# Shaping a nanobody against an SgcJ/EcaC family oxidoreductase

A protein surface that mixes charges, oily side chains and exposed backbone poses a chemical problem: a binder must displace water while finding partners for the polar groups it buries. Here that surface belongs to a bacterial SgcJ/EcaC family oxidoreductase, and the binder is a nanobody. Every structure and binding outcome below comes from computation rather than experiment.

Target: MTQDAPAREEDVRRIKEMFTELEAAATAHDAVALNGRFTADVTFTVADGRRFDGWEQIHAHHEERLEHHAEGFRTWFEIDAMAFPTPDVAVVSARQLWSAPHGEGVNTGTWVLTRKNGAWWFCAVQNTGVTAGQVY

Starting nanobody: QVQLQESGGGLVQAGGSLRLSCAASGRTESILFMAWFRQTPGKEREFVAAIIFENEITLYADSVKGRLTISRGNAKNTVSLQMNVLKPDDTAVYYCAAYLSLSTGAKYYWGQGTQVTVSS

Structure prediction before any mutation:
């Protein structure tokens, strides 16, 4: 079943803005704002494979990371695909790029969102660090 | 846009208590969390406490844990900061903040601040 084209366009725009909000919060070293659109029961697997269950766990992880980021650290997202398996679920394929004075890199990830009461929320995130090794 | 109004500041002796309150008005449906920050002269504004509206998780700076408690007020979009066992080091202007997700992006909105003075 196809949603109204204007409603889908608004959902896409809003979800893209949520990634921009993540970028801004990370730049400001603001862990509370970074997690502001996560559900209470979010699951978040970070690029090295550790999994954090629930808002409080991933917030604590992000707070520690942001405390130790070097000045000049930047991060941003590039969205590669967005699908809506149902009108209230979005699945986003995104790369998170980062740069710092002494390095740069990319994580590829799947970001799952659910719509609740007219608003979108991140409910599951699986990030993977890009490696040169055994990926095939 | 949201407007924030703090109340409840004042002068108190060390070991005493105060209760701050903040009410948000305007486009409050977009509020993700509300928080308290504080600032002393010559220093940067520092985080004190936050409450996340979606899940009611509360967060505290280490310097205030066990003494200050943030909660939702009885009125919608109101938060309170119960401040117990106050120390002279808690003297500061306390700011209420709301973090909103708007069509133009997410950002903080700030109250005007309320003075808390703890005498020894």
């Amino acid at each position: 079943m196809t949603q109204d084209a204007p409603a889908r366009e608004e959902d896409v725009r809003r979800i893209k803005e949520m990634f921009t909000e993540l970028e801004a919060a990370a730049t400001a070293h603001d862990a509370v704002a970074l997690n502001g659109r996560f559900t209470a029961d979010v699951t978040f697997t970070v690029a090295d494979g550790r999994r954090f269950d629930g808002w409080e766990q991933i917030h604590a992880h992000h707070e520690e990371r942001l405390e130790h980021h070097a000045e000049g650290f930047r991060t941003w997202f590039e969205i590669d695909a967005m699908a809506f398996p149902t009108p209230d679920v979005a699945v986003v394929s995104a790369r998170q790029l980062w740069s710092a004075p002494h390095g740069e890199g990319v994580n590829t990830g799947t970001w799952v969102l659910t719509r609740k009461n007219g608003a979108w929320w991140f409910c599951a995130v699986q990030n993977t660090g890009v490696t040169a090794g055994q990926v095939y | 846009q949201v407007q924030l109004q703090e109340s409840g500041g004042g002068l108190v002796q060390a070991g005493g208590s105060l209760r701050l309150s903040c009410a948000a008005s305007g486009r409050t449906e977009s509020i993700l969390f509300m928080a308290w920050f504080r600032q002393t002269p010559g220093k940067e504004r520092e985080f004190v406490a936050a409450i996340i509206f979606e899940n009611e998780i509360t967060l505290y700076a280490d310097s205030v844990k066990g003494r200050l408690t943030i909660s939702r007020g009885n009125a919608k979009n109101t938060v309170s900061l119960q401040m117990n066992v106050l120390k002279p080091d808690d003297t500061a202007v306390y700011y209420c903040a709301a973090y909103l997700s708007l069509s133009t992006g997410a950002k903080y909105y700030w109250g005007q601040g309320t003075q808390v003075t703890v005498s020894s």

Residues are numbered sequentially along each chain, not by an antibody scheme. Each round edits the parent sequence, meaning the best design so far.

## Round 1: Leu59 to Asn

Q: The starting nanobody has no reliable pose, so its CDR2 residue Leu59 has no assignable contacts. Is Asn predicted to favour binding?

A: No, it is unfavourable, and the parent sequence stays. The pose remains uncertain, so contacts cannot explain why.

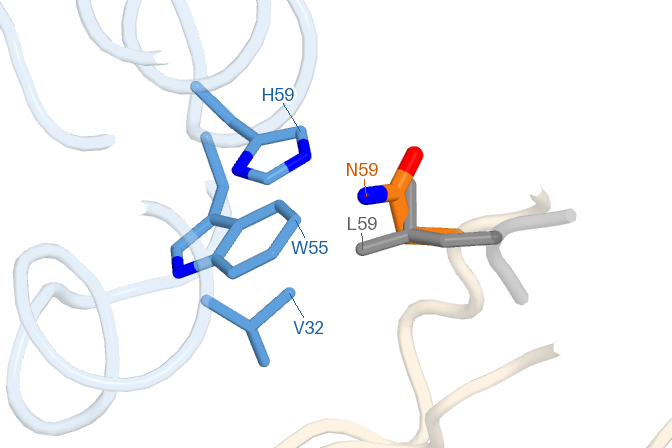
Leu59 to Asn near target Val32, Trp55 and His59, with the old side chain gray, the new one orange and target residues blue. These views use one predicted model apiece and draw its polar contacts as dashes; the text counts only contacts that most of the models share.

## Round 2: Tyr99 to Leu

Q: Tyr99, in CDR3, likewise has no known partner. Is it true that Leu would impair predicted recognition?

A: True, and the edit is dropped. With neither pose trustworthy, the cause is unclear.

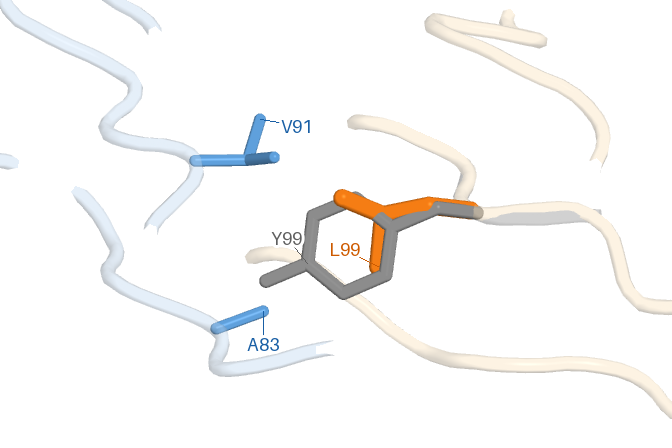
Tyr99 to Leu near target Ala83 and Val91, with the old binder laid onto the new pose.

## Round 3: Asn55 to Gln

Q: Asn55, in CDR2, cannot yet be placed against the target. Does Gln push predicted affinity up or down?

A: Up, and this becomes the parent sequence. A credible pose emerges, with Gln55 hydrogen bonding to the backbone of target Phe38 and resting against target Ala40 and Trp55. The extra methylene probably brings the amide within reach.

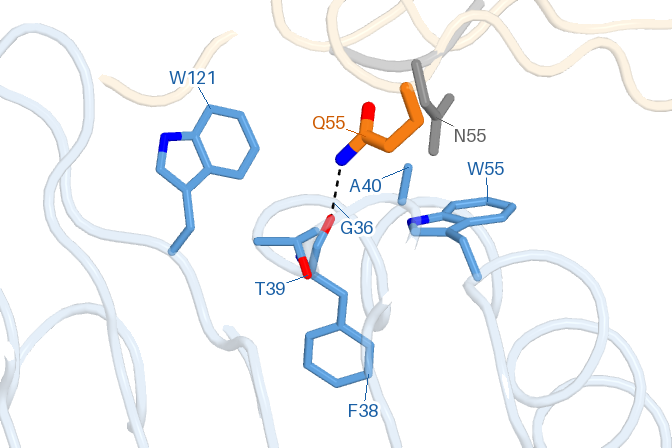
Asn55 to Gln among target Gly36, Phe38, Ala40 and Trp55.

## Round 4: Tyr108 to Asp

Q: Tyr108, in CDR3, lies against target Asp30 and hydrogen bonds to it. Does Asp compromise modelled binding?

A: Yes, severely, so Tyr108 stays. The pose becomes unreliable, plausibly because a hydrogen bond donor gives way to a negative charge facing another.

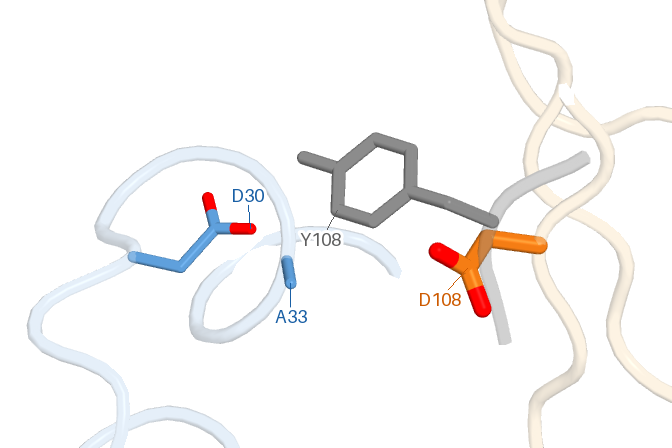
Tyr108 to Asp beside target Asp30 and Ala33.

## Round 5: Leu102 to Arg

Q: Leu102, in CDR3, grazes target Glu21. Is Arg expected to improve, impair or maintain binding?

A: It likely improves it, and the edit is kept. Arg102 only brushes target Arg14 and Glu21. A positive charge may suit this glutamate-rich helix, though no salt bridge appears.

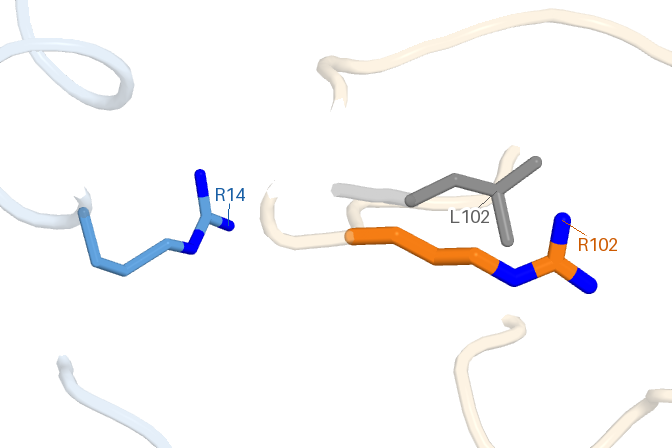
Leu102 to Arg near target Arg14.

## Round 6: Thr104 to Ser

Q: Thr104, in CDR3, makes slight contact with target Glu17. Is predicted binding gained or reduced with Ser?

A: Neither; it is about the same, and Thr104 remains. Ser keeps the faint contact, suggesting that the methyl group contributes little.

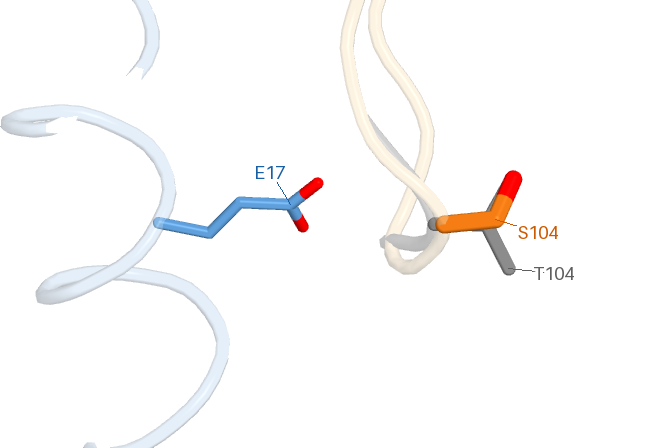
Thr104 to Ser beside target Glu17.

## Round 7: Ser103 to Trp

Q: Ser103, in CDR3, skims target Glu10, Arg14 and Glu17. Is Trp a favourable change in the model?

A: No, and it is discarded. Trp only grazes target Arg13, Arg14 and Glu17. This charged surface probably offers a large ring little shelter from water.

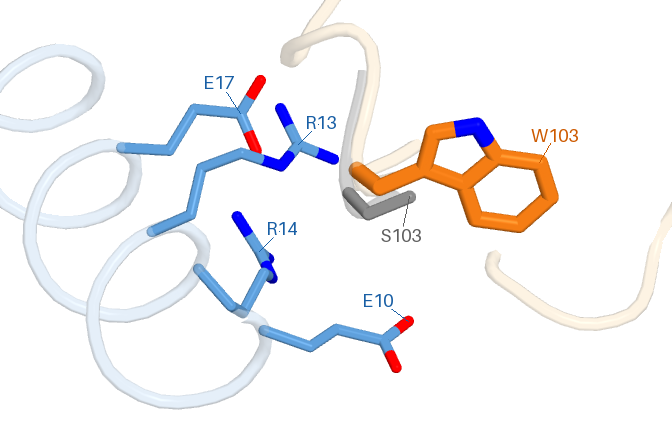
Ser103 to Trp near target Glu10, Arg13, Arg14 and Glu17.

## Round 8: Ser30 to Gly

Q: Ser30, in CDR1, has no lasting contact with the target. Would Gly impair predicted recognition?

A: No, recognition improves, and Gly30 joins the parent sequence. It has no lasting contact either, so the gain is unexplained, though glycine may let the loop settle differently.

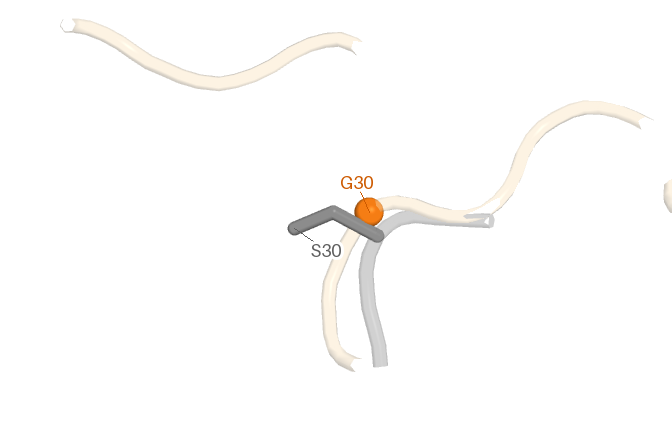
Ser30 to Gly, with no target residue close enough to draw.

## Round 9: Phe33 to Tyr

Q: Phe33, in CDR1, rests on target Val32 and Ala33. Which way does Tyr move computed affinity?

A: Sharply down, so Phe33 stays. Tyr keeps the same partners, and binder Glu54 even gains a salt bridge to target Lys116. The contacts do not explain the loss; perhaps the hydroxyl fits this nonpolar spot poorly.

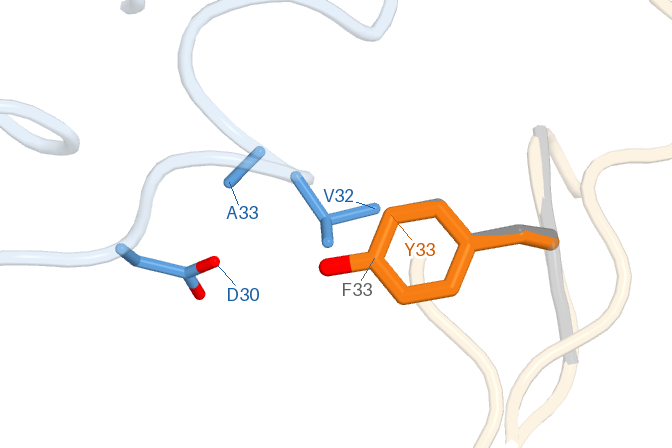
Phe33 to Tyr against target Asp30, Val32 and Ala33.

## Round 10: Gln55 to Asn

Q: Binder Gln55 bonds to the backbone of target Phe38 and touches target Ala40 and Trp55. Does Asn compromise predicted binding in the current parent sequence?

A: Yes, and Gln55 is retained. Asn keeps only the Ala40 contact, again suggesting that reach matters. The salt bridge from binder Glu54 to target Lys116 appears but does not compensate.

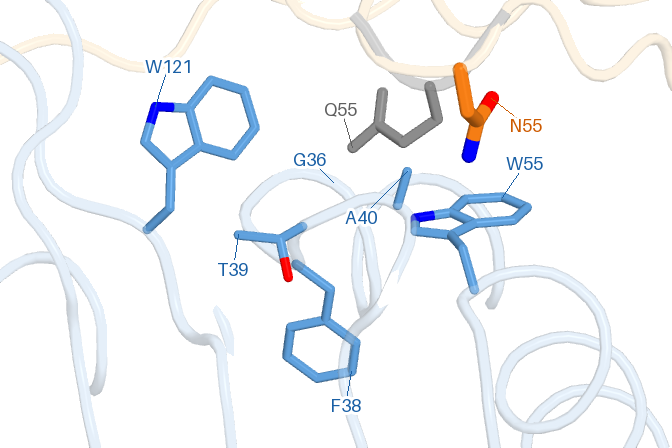
Gln55 to Asn among target Gly36, Phe38, Ala40 and Trp55.

## Round 11: Gln55 to His

Q: Starting from those same Gln55 contacts, is His expected to improve, impair or maintain binding?

A: It likely impairs it, so Gln55 stays. His preserves the hydrogen bond and packing, and adds target Thr39. The contacts leave this unexplained, but a rigid ring may fit less comfortably than a flexible amide.

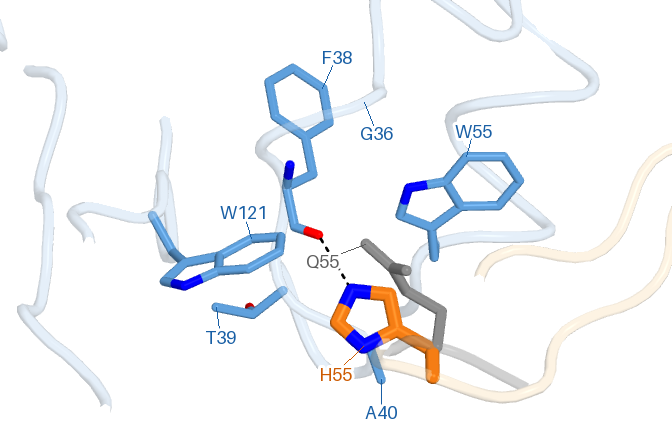
Gln55 to His among target Phe38, Thr39, Ala40 and Trp55.

## Round 12: Arg102 to Leu

Q: In the current parent sequence, the backbone of Arg102 hydrogen bonds to target Arg14. Is modelled binding gained or reduced with Leu?

A: Reduced, and Arg102 remains. Leu makes no persistent contact. Since the lost bond uses the binder's backbone, Arg may help by positioning the loop.

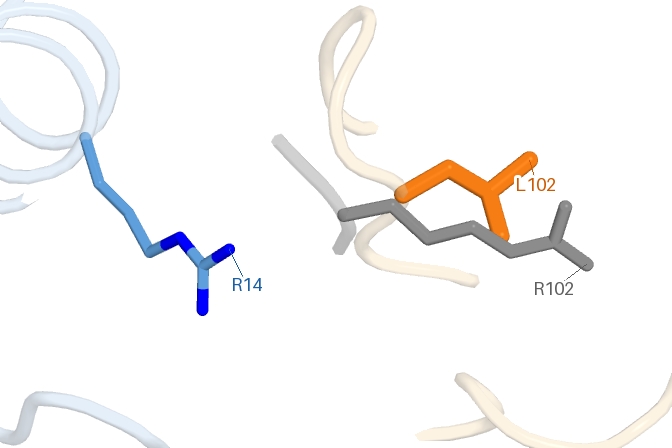
Arg102 to Leu near target Arg14.

## Round 13: Tyr99 to Ile

Q: Binder Tyr99 now sits against target Ala33. Is Ile predicted to be favourable?

A: No, it is strongly unfavourable and is dropped. No dependable pose remains. Leu also fared worse here, suggesting that branched aliphatic chains cannot replace the ring's broad face.

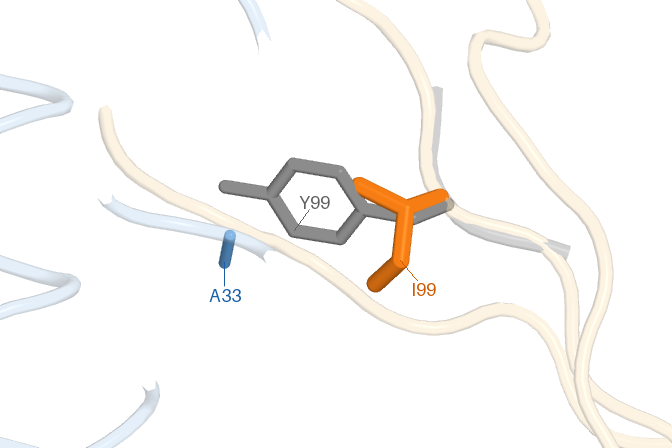
Tyr99 to Ile near target Ala33, with the variant laid onto the earlier design's pose.

## Round 14: Ser103 to Phe

Q: Binder Ser103 lightly touches target Arg14 and Glu17. Is it true that Phe would impair computed recognition?

A: True, so Ser103 stays. Phe does pack against target Glu10, Arg13 and Arg14, but covering charged groups with a ring may cost more than it returns, consistent with the Trp result.

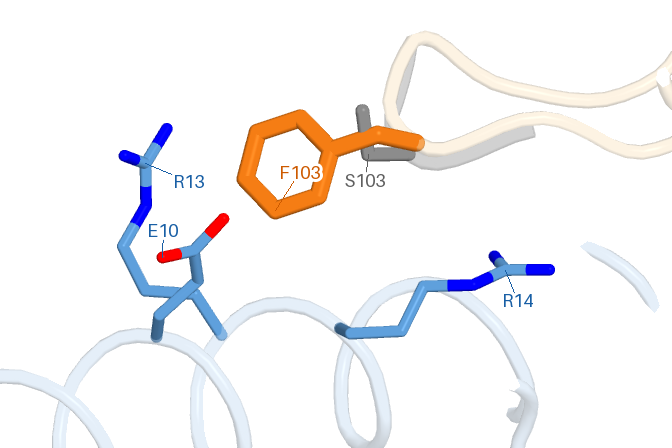
Ser103 to Phe against target Glu10, Arg13 and Arg14.

## Round 15: Ile52 to Tyr

Q: Ile52, in CDR2, leans on target Trp55. Does Tyr push predicted affinity up or down?

A: Far up, giving a new parent sequence. Tyr52 keeps that contact, covers target Val32 and Gly36, and hydrogen bonds to the Val32 backbone. The binder's framework residue Phe47 also meets Val32, while binder Leu59 leaves it. The ring probably fills space while its hydroxyl satisfies an exposed backbone group.

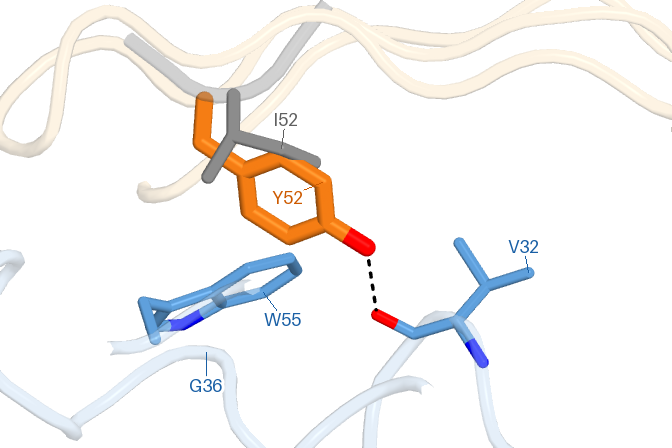
Ile52 to Tyr among target Val32, Gly36 and Trp55.

## Round 16: Phe33 to Gly

Q: Binder Phe33 still covers target Val32 and Ala33. Does Gly compromise modelled binding?

A: Yes, greatly, and Phe33 is kept. The pose is no longer reliable, presumably because removing the ring empties a central nonpolar contact.

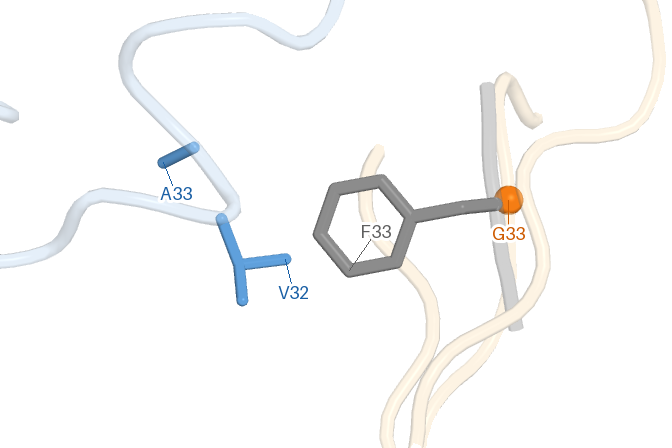
Phe33 to Gly beside target Val32 and Ala33.

## What this target wants from a binder

The best design carries Ser30 to Gly, Ile52 to Tyr, Asn55 to Gln and Leu102 to Arg. It has a confidently modelled interface and is predicted to bind far better than the start.

Final nanobody: QVQLQESGGGLVQAGGSLRLSCAASGRTEGILFMAWFRQTPGKEREFVAAIYFEQEITLYADSVKGRLTISRGNAKNTVSLQMNVLKPDDTAVYYCAAYLSRSTGAKYYWGQGTQVTVSS

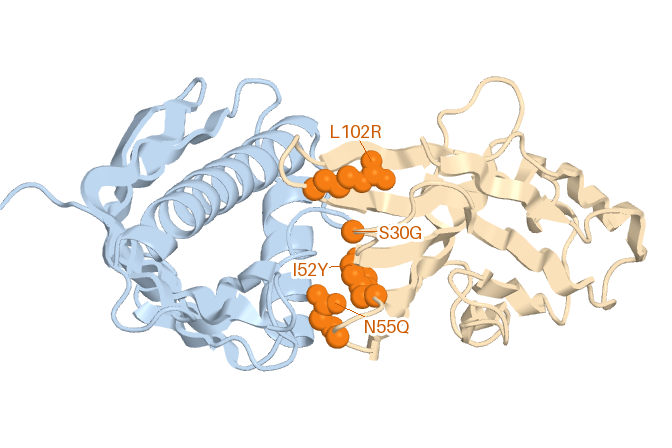
The final complex, with the target pale blue, the binder pale orange and side chains that differ from the start as orange spheres.

The predictions favour aromatic side chains around the target's Asp30 to Gly36 stretch. Binder Phe33 and Tyr99 cover its nonpolar patch, Tyr52 combines packing with a bond to its backbone, and Tyr108 partners target Asp30. Binder position 55 favours Gln, whose long, flexible amide reaches the backbone of target Gly36 and Phe38 in the final model.

Around this core, binder Leu32 and Glu54 touch target Trp121, Glu54 pairs with target Lys116, and binder Ser101 bonds to target Glu21, though no edit tests these positions. Binder Gly30 and Arg102 are favoured without steady contacts in the final model, so their help may be indirect.

The predictions argue against losing the rings at binder positions 33, 99 and 108, adding a hydroxyl to Phe33, facing target Asp30 with an acid, or putting bulky aromatics at binder position 103, where small, polar Ser does better. Extra contacts alone do not guarantee better predicted binding.